# A minibinder against a Bacillaceae IDEAL domain-containing protein

The starting design was a 94-residue minibinder modelled against an exposed strand of its target, an IDEAL domain-containing protein from Bacillaceae.

Target sequence: MEATHYDDLSIYVPKNQLDKLITKVQEDQYRIFWGFNKGNMILNIYNSEVNNKLIFKRHKGYLELIEAKLKCESVLRVLDHDIAFTDQVALQTKEDLKRDSDAVYREIDYFLMELAHFKKRDDHQAVENIKKKLHELTEEWKQLGKS

Starting design: GLTIEEVPLEEAPPFPDDFEILRKFRITTDAGDTYLVYRVKGSLDDDEPRLGYILVNKNLVAKFTNVEANPQELVEMIKSGEIELPSGKDLDFQ

Predicted complex (target, then binder):
């Protein structure tokens, strides 16, 4: 497979699953090399031809996979078997496409400024239109906060 | 206790990145376990190369630690738990 870079991941890997993953890749004749960079743990799964890197953030009792650089399909298959990697990446991608609450909040802030402007000018129609828009945005913001 | 002794630099195991191997040591624990230790210059994940150590256990699991400690200081950091020796198939992370 071509080299593939996955970033902004949040996949939790308990110690027993990590042990199983490592055992399986070693059975496929890969070597293991652990590194530390900027507070993260980097697991290298490599042979003479390729290096696959998994970047973890360390938590009490488990690791959080936050980035992956994969160069071979055999390691990808082990990841899929043990932690459903491809499915979890696809799920996170769908969530990233959603409109987030910070974007909606910035729109609310913009229309509050517009409301103040048109109130000073006594433009009653613009004020009523903006109030309608703010109601819609506030309801959207409340729904995002429930997720 | 832990002891560390410098040993002749010989052909090192292949590592995943280009590390410049500078010196080689052996660490022996009170339990009789041994670890190979390489003073190296290199980096992970495209960062600037830095001085560090690669520690290798009997199962050939290797760990790079970016530190400028001399060998005796390294031993003290291992005793204190600041630097973990490679264990089993993975690192102990508690």
């Amino acid at each position: 497979m071509e080299a593939t870079h996955y970033d902004d991941l949040s996949i939790y890997v308990p110690k027993n699953q990590l042990d199983k993953l490592i055992t399986k890749v070693q059975e496929d004749q890969y070597r293991i090399f652990w590194g530390f960079n900027k507070g993260n743990m980097i697991l290298n799964i490599y042979n003479s031809e390729v290096n696959n890197k998994l970047i973890f953030k360390r938590h009490k009792g488990y690791l959080e996979l936050i980035e992956a650089k994969l160069k071979c399909e055999s390691v990808l298959r082990v990841l899929d078997h043990d932690i459903a990697f491809t499915d979890q990446v696809a799920l996170q991608t769908k969530e990233d496409l959603k409109r987030d609450s910070d974007a909606v909040y910035r729109e609310i802030d913009y229309f509050l400024m517009e409301l103040a402007h048109f109130k000073k000018r006594d433009d009653h129609q613009a004020v009523e239109n903006i109030k309608k828009k703010l109601h819609e945005l506030t309801e959207e913001w409340k729904q995002l906060g429930k997720s | 206790g832990l002891t560390i002794e410098e040993v002749p630099l010989e052909e090192a195991p292949p590592f995943p990145d280009d590390f410049e191997i500078l010196r080689k040591f052996r660490i022996t624990t009170d339990a009789g376990d041994t670890y190979l230790v390489y003073r190296v210059k290199g980096s992970l994940d495209d960062d600037e190369p830095r001085l560090g150590y690669i520690l290798v256990n009997k199962n050939l699991v290797a760990k790079f630690t970016n530190v400028e400690a001399n060998p005796q200081e390294l031993v003290e950091m291992i005793k204190s738990g600041e630097i973990e020796l490679p264990s089993g198939k993975d690192l102990d992370f508690q």

Every structure and binding effect described here was predicted by computation, not measured.

The binder's fifth strand paired with the target strand, with backbone hydrogen bonds from binder A62 and F64 to target I32 and W34. Binder F15, P16, F19, L44, I54, A62 and F64 gathered around target F33. Near the binder's C-terminus, L91 lay against target W34 and M41, while F93 reached a patch around target K15 and L63. Binder D17, D45, D47 and D90 formed salt bridges with target K53, K69, K38 and K15, respectively.

Each round mutated the best design so far, called the parent, and was judged against it.

## The paired strand and the cluster around target F33

Round 1 introduced K63→F, which was predicted to be harmless but no help. Binder K63 had rested against target W34 and F36. The phenylalanine instead touched target F33 and made a backbone hydrogen bond with W34, apparently an even trade. The parent stayed.

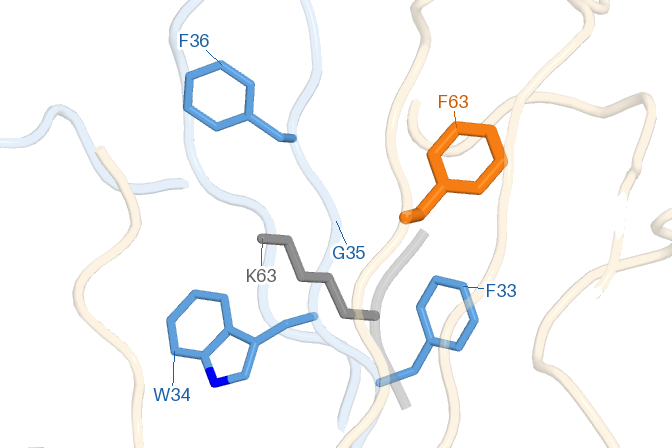
Binder K63→F near target F33, W34 and F36, with the old side chain in gray, the new one in orange and target residues in blue. In every panel, a dashed line is a polar contact in that particular model; the text counts only contacts that most of the models share.

In round 2, L60→P left the modelled interaction about as strong as before and was not kept. Binder L60, on the fifth strand, had only grazed target R31 and I32, and proline was similarly marginal beside target Q26 and I32. There may have been little contact to lose in this parent.

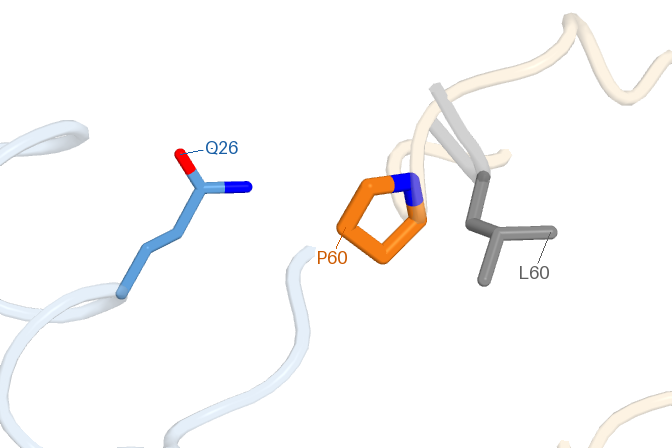
Binder L60→P beside target Q26, with the old binder laid onto the new pose.

Round 3 combined I54→E with E84→G, and the variant underperformed in silico. It could not be placed reliably on the target. Binder I54, on the fourth strand, had touched target F33, whereas loop residue E84 had no steady partner. A charge in the nonpolar cluster is the likelier cause, though the mutations were not separated.

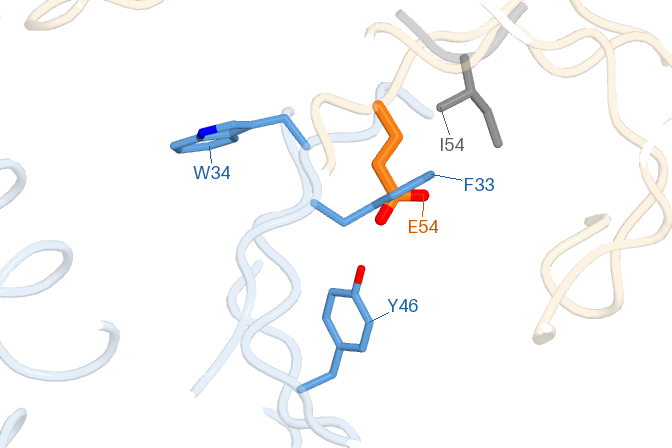
Binder I54→E near target F33, W34 and Y46, with the variant laid onto the parent's pose.

A62→M, in round 4, made no appreciable difference to predicted binding. Methionine preserved alanine's backbone hydrogen bonds to target I32 and W34 and its contact with F33. Binder V61 and P86 also came against target W34, but the added contact brought no clear benefit, and alanine stayed.

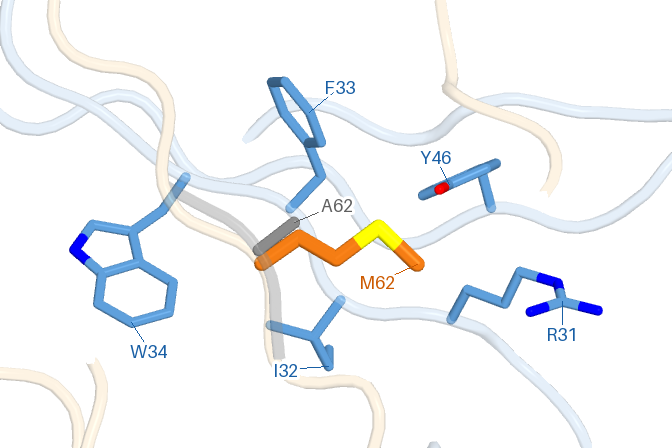
Binder A62→M alongside target I32, F33 and W34.

## The C-terminal loop and the strand edge near target R31

Round 5 tested F93→Y, which gave a far better predicted binder. Binder F93 had contacted target K15, R58, G61, Y62 and L63, whereas tyrosine settled against K15, M41 and L63. Elsewhere, binder Q94 gained a backbone hydrogen bond to target R58, and binder L60 closed onto target R31.

Tyrosine keeps the aromatic ring and adds a polar tip, which may suit a patch where nonpolar and charged side chains meet. No hydrogen bond from the hydroxyl was identified, so the contacts only partly explain so large a gain. This variant became the parent.

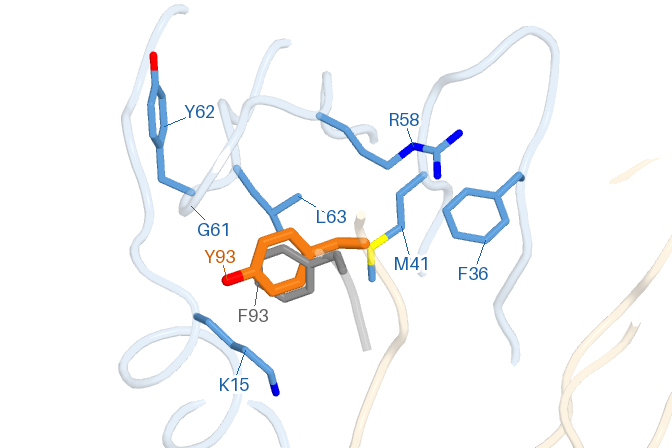
Binder F93→Y among target K15, M41, R58 and L63.

With L60→V in round 6, the modelled interaction got weaker. Valine made a backbone hydrogen bond with target I32 but gave up leucine's contact with target R31, and binder V61 lost its hold on target I32. Although valine generally suits strands, its shorter, branched side chain may have fitted this edge less well.

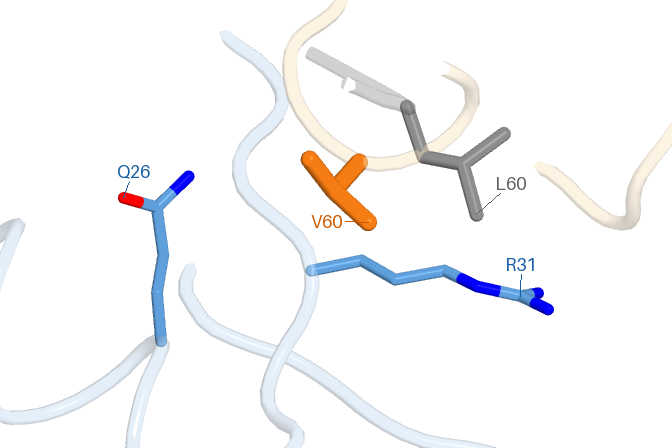
Binder L60→V near target Q26 and R31.

Round 7 made Y93→L, which was predicted to be harmful. Leucine still reached target K15, M41 and L63, but the backbone hydrogen bond between binder Q94 and target R58 disappeared. Touching the same residues was evidently not enough, and the larger, flat ring may have positioned the tail better. Y93 was retained.

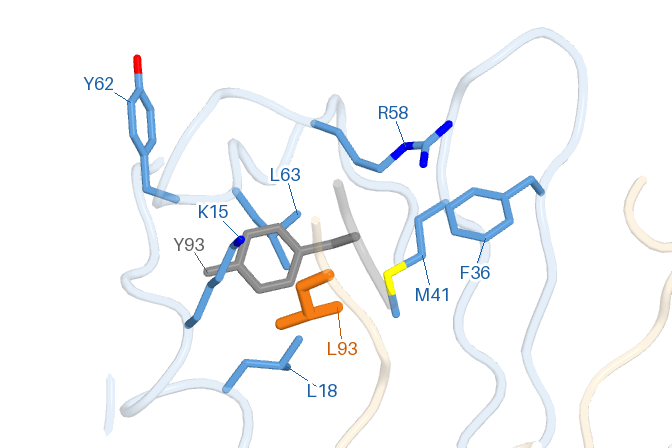
Binder Y93→L among target K15, M41, R58 and L63.

## The loops facing target N37, K38 and M41

Round 8 paired D47→Q with L60→I and produced a much poorer predicted binder. Binder D47 had made a hydrogen bond to target N37 and a salt bridge with K38, but neutral glutamine only brushed them. Isoleucine kept the contact with target R31, although binder V61 again lost target I32. The missing charge is a plausible cost. So is branching close to the backbone at position 60, which isoleucine shares with valine.

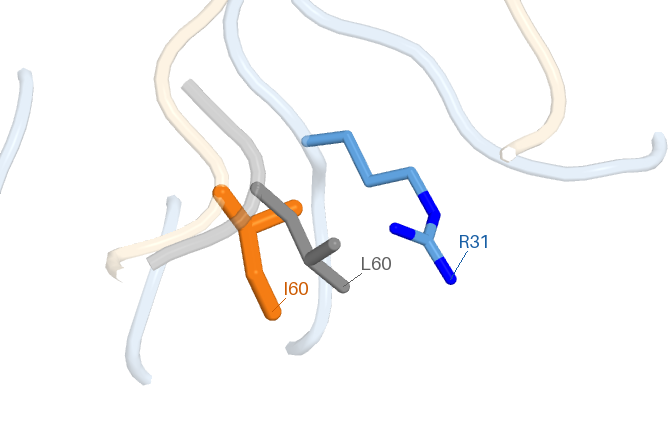
Binder L60→I beside target R31.

In round 9, D92→L and Q94→E together were predicted to destabilize the complex. Binder D92 had been at the fringe of target W34 and F36. Leucine moved onto target K15, M41 and L63, the patch used by binder Y93, which lost its contact with L63. Binder E94 kept the backbone hydrogen bond to target R58. The leucine may have competed with the tyrosine, though an effect of the glutamate cannot be excluded.

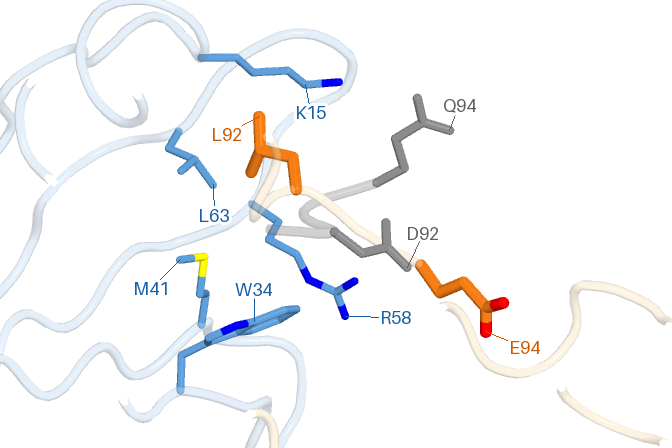
Binder D92→L and Q94→E with target K15, W34, M41, R58 and L63.

Round 10 brought L44→P and D92→S, and the modelled interaction became much weaker. Binder L44 had lain against target F33, G35 and I42. Proline held on to G35, I42 and a backbone hydrogen bond to target K53, but no longer reached F33. Binder S92 only skimmed target R58, and binder L91 exchanged target M41 for L18. Thinner cover over F33, a stiffer loop or a shifted tail could each have contributed.

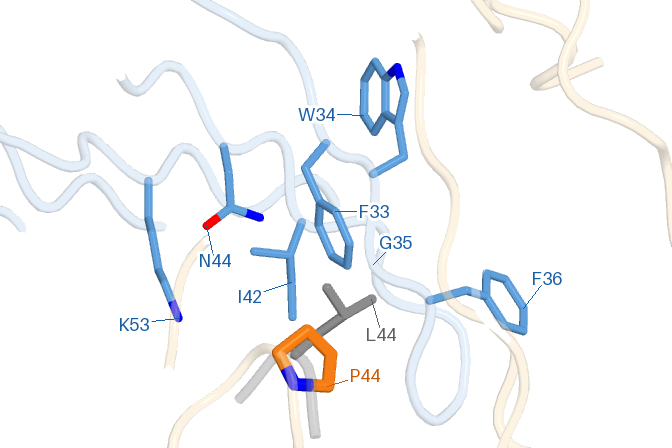
Binder L44→P near target F33, G35, I42 and K53.

## The loops around target F33 and the target helix

P16→D and Y93→H, combined in round 11, underperformed severely in silico. No dependable bound arrangement emerged, so only the old contacts offer clues. Binder P16 had nestled against target F33, N44, Y46 and N51, where aspartate would put a charge beside aromatic rings. Histidine would offer target M41 and L63 a smaller, more polar ring than tyrosine. Either mutation, or both, could have been responsible.

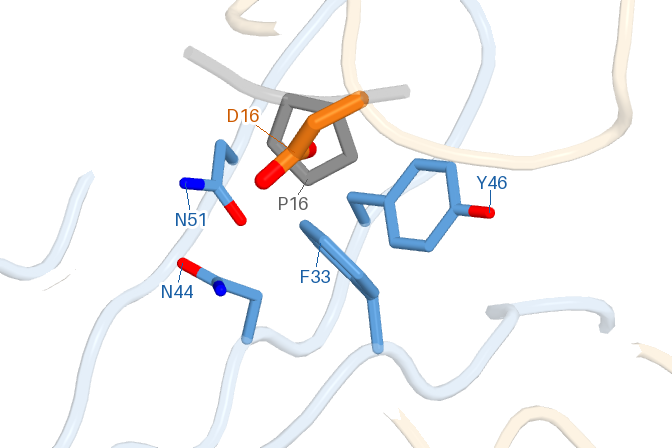
Binder P16→D near target F33, N44, Y46 and N51, with the variant laid onto the parent's pose.

Round 12 combined L44→F with K89→N, and the variant outperformed the parent in silico. Binder F44 kept leucine's contacts with target F33, G35 and I42 and extended to W34 and N37, though the backbone hydrogen bond to target K53 was lost. Binder K89 had hardly engaged the target helix, whereas asparagine rested against its I22 and hydrogen-bonded to its Q26.

Further polar links appeared, from binder D17 to target N44, binder D45 to target K53, and binder N59 to target Q26. A broad ring plausibly suits the open surface over a glycine, and a short amide may fit the helix better than a flexible lysine. Neither mutation was tested alone, and both were carried into the new parent.

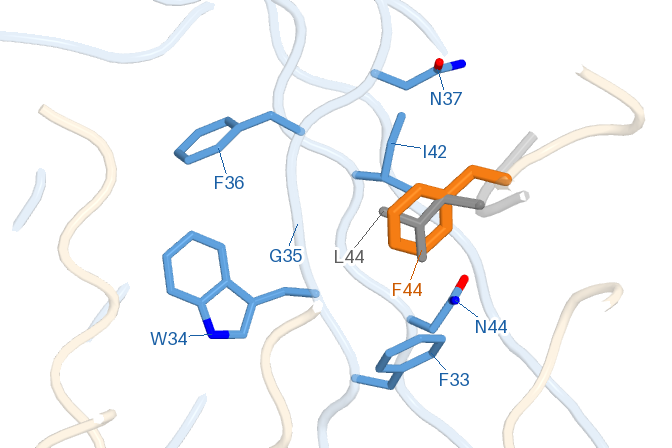
Binder L44→F against target F33, W34, G35, N37 and I42.

In round 13, D90→S was predicted to be neutral. Binder D90 had formed a salt bridge with target K15 while sitting near the like charge of target D19. Serine hydrogen-bonded to K15 instead, so the lost attraction and the relieved repulsion may have cancelled. The parent kept D90.

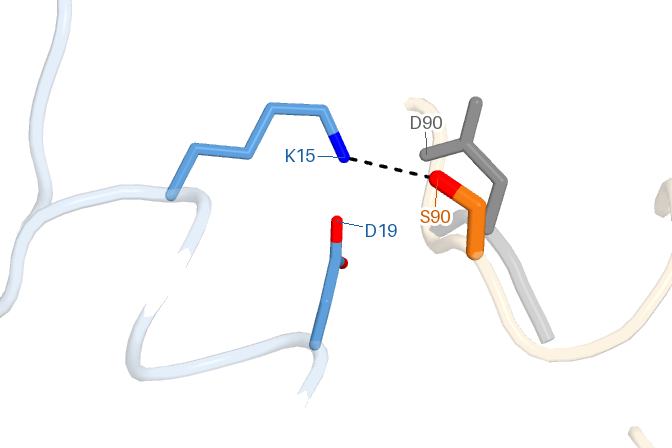
Binder D90→S with target K15 and D19.

## Strand side chains facing target F33 and W34

Round 14 tested L60→M with F64→V, a pair predicted to be very harmful. The variant had no trustworthy placement on the target. In this parent, binder L60 made only glancing contact with target R31 and I32, while binder F64 leaned on target F33 and paired with the backbone of W34. Loss of the large ring seems the more likely cause, but methionine's share is unknown.

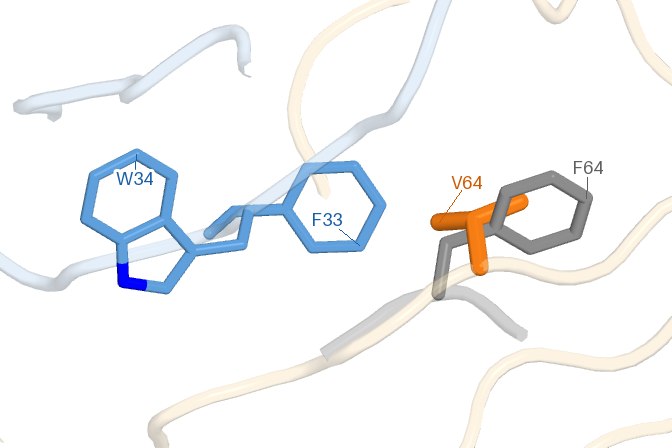
Binder F64→V beside target F33 and W34.

Round 15 joined A62→F with K63→Y and was predicted to destabilize the complex greatly. How the variant would sit was left uncertain. Binder A62 had been central to the strand pairing, next to target F33, and binder K63 had lain along target W34. Methionine at 62 and phenylalanine at 63 were each tolerated in the starting design, so size alone is a weak explanation. A rigid ring at 62, or adjacent rings in a parent already carrying F44, may have crowded the pairing.

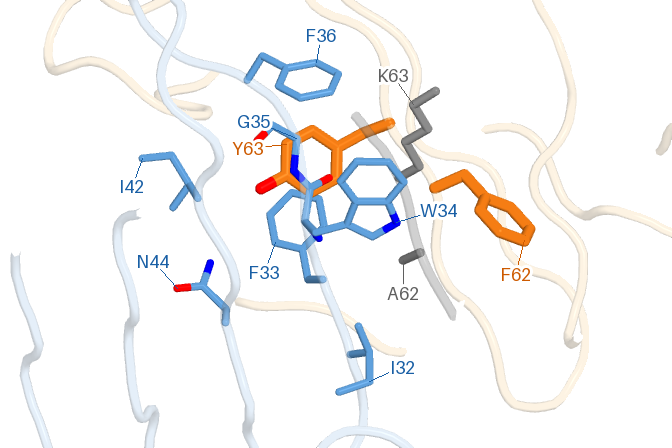
Binder A62→F and K63→Y near target I32, F33, W34 and F36, with the variant laid onto the parent's pose.

## The whole interface

The best design came from round 12 and carried F93→Y, L44→F and K89→N. It was a far better predicted binder than the starting design, and its interface was modelled with confidence.

Final design: GLTIEEVPLEEAPPFPDDFEILRKFRITTDAGDTYLVYRVKGSFDDDEPRLGYILVNKNLVAKFTNVEANPQELVEMIKSGEIELPSGNDLDYQ

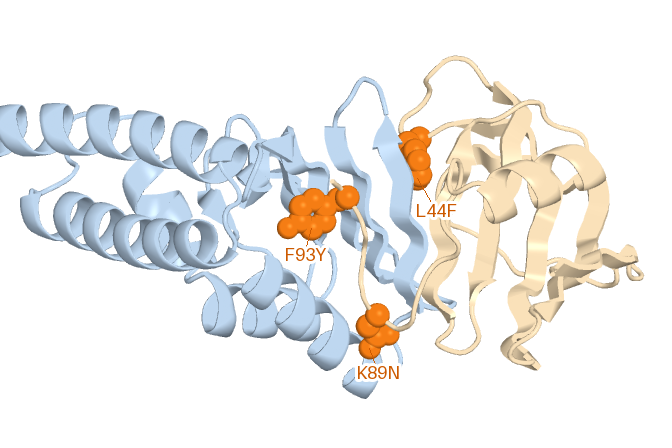
The final complex, with the target in pale blue, the binder in pale orange and side chains that differ from the start as orange spheres.

The predictions favor a binder that pairs its backbone at positions 62 and 64 with target I32 and W34 and surrounds target F33 with nonpolar side chains. Here those were aromatic rings at binder positions 15, 19, 44 and 64, proline at 16, isoleucine at 54 and alanine at 62. They also favor an anchor near target M41, made of binder L91 and Y93. Tyrosine at 93 was the only individually demonstrated gain in predicted binding, beating both phenylalanine and leucine.

Around this core, the favored design placed aspartates at 17, 45 and 47 opposite target K53, K69 and K38, and asparagine at 89 beside target Q26, although the benefit of N89 cannot be separated from that of F44. Position 90 accepted either aspartate or serine.

The predictions argue against valine at binder position 60. More tentatively, because the evidence came from paired mutations, they disfavor charges at 16 or 54, proline at 44, loss of the charge at 47, a smaller side chain at 64, aromatic rings at both 62 and 63, and a nonpolar residue at 92 that could compete with Y93.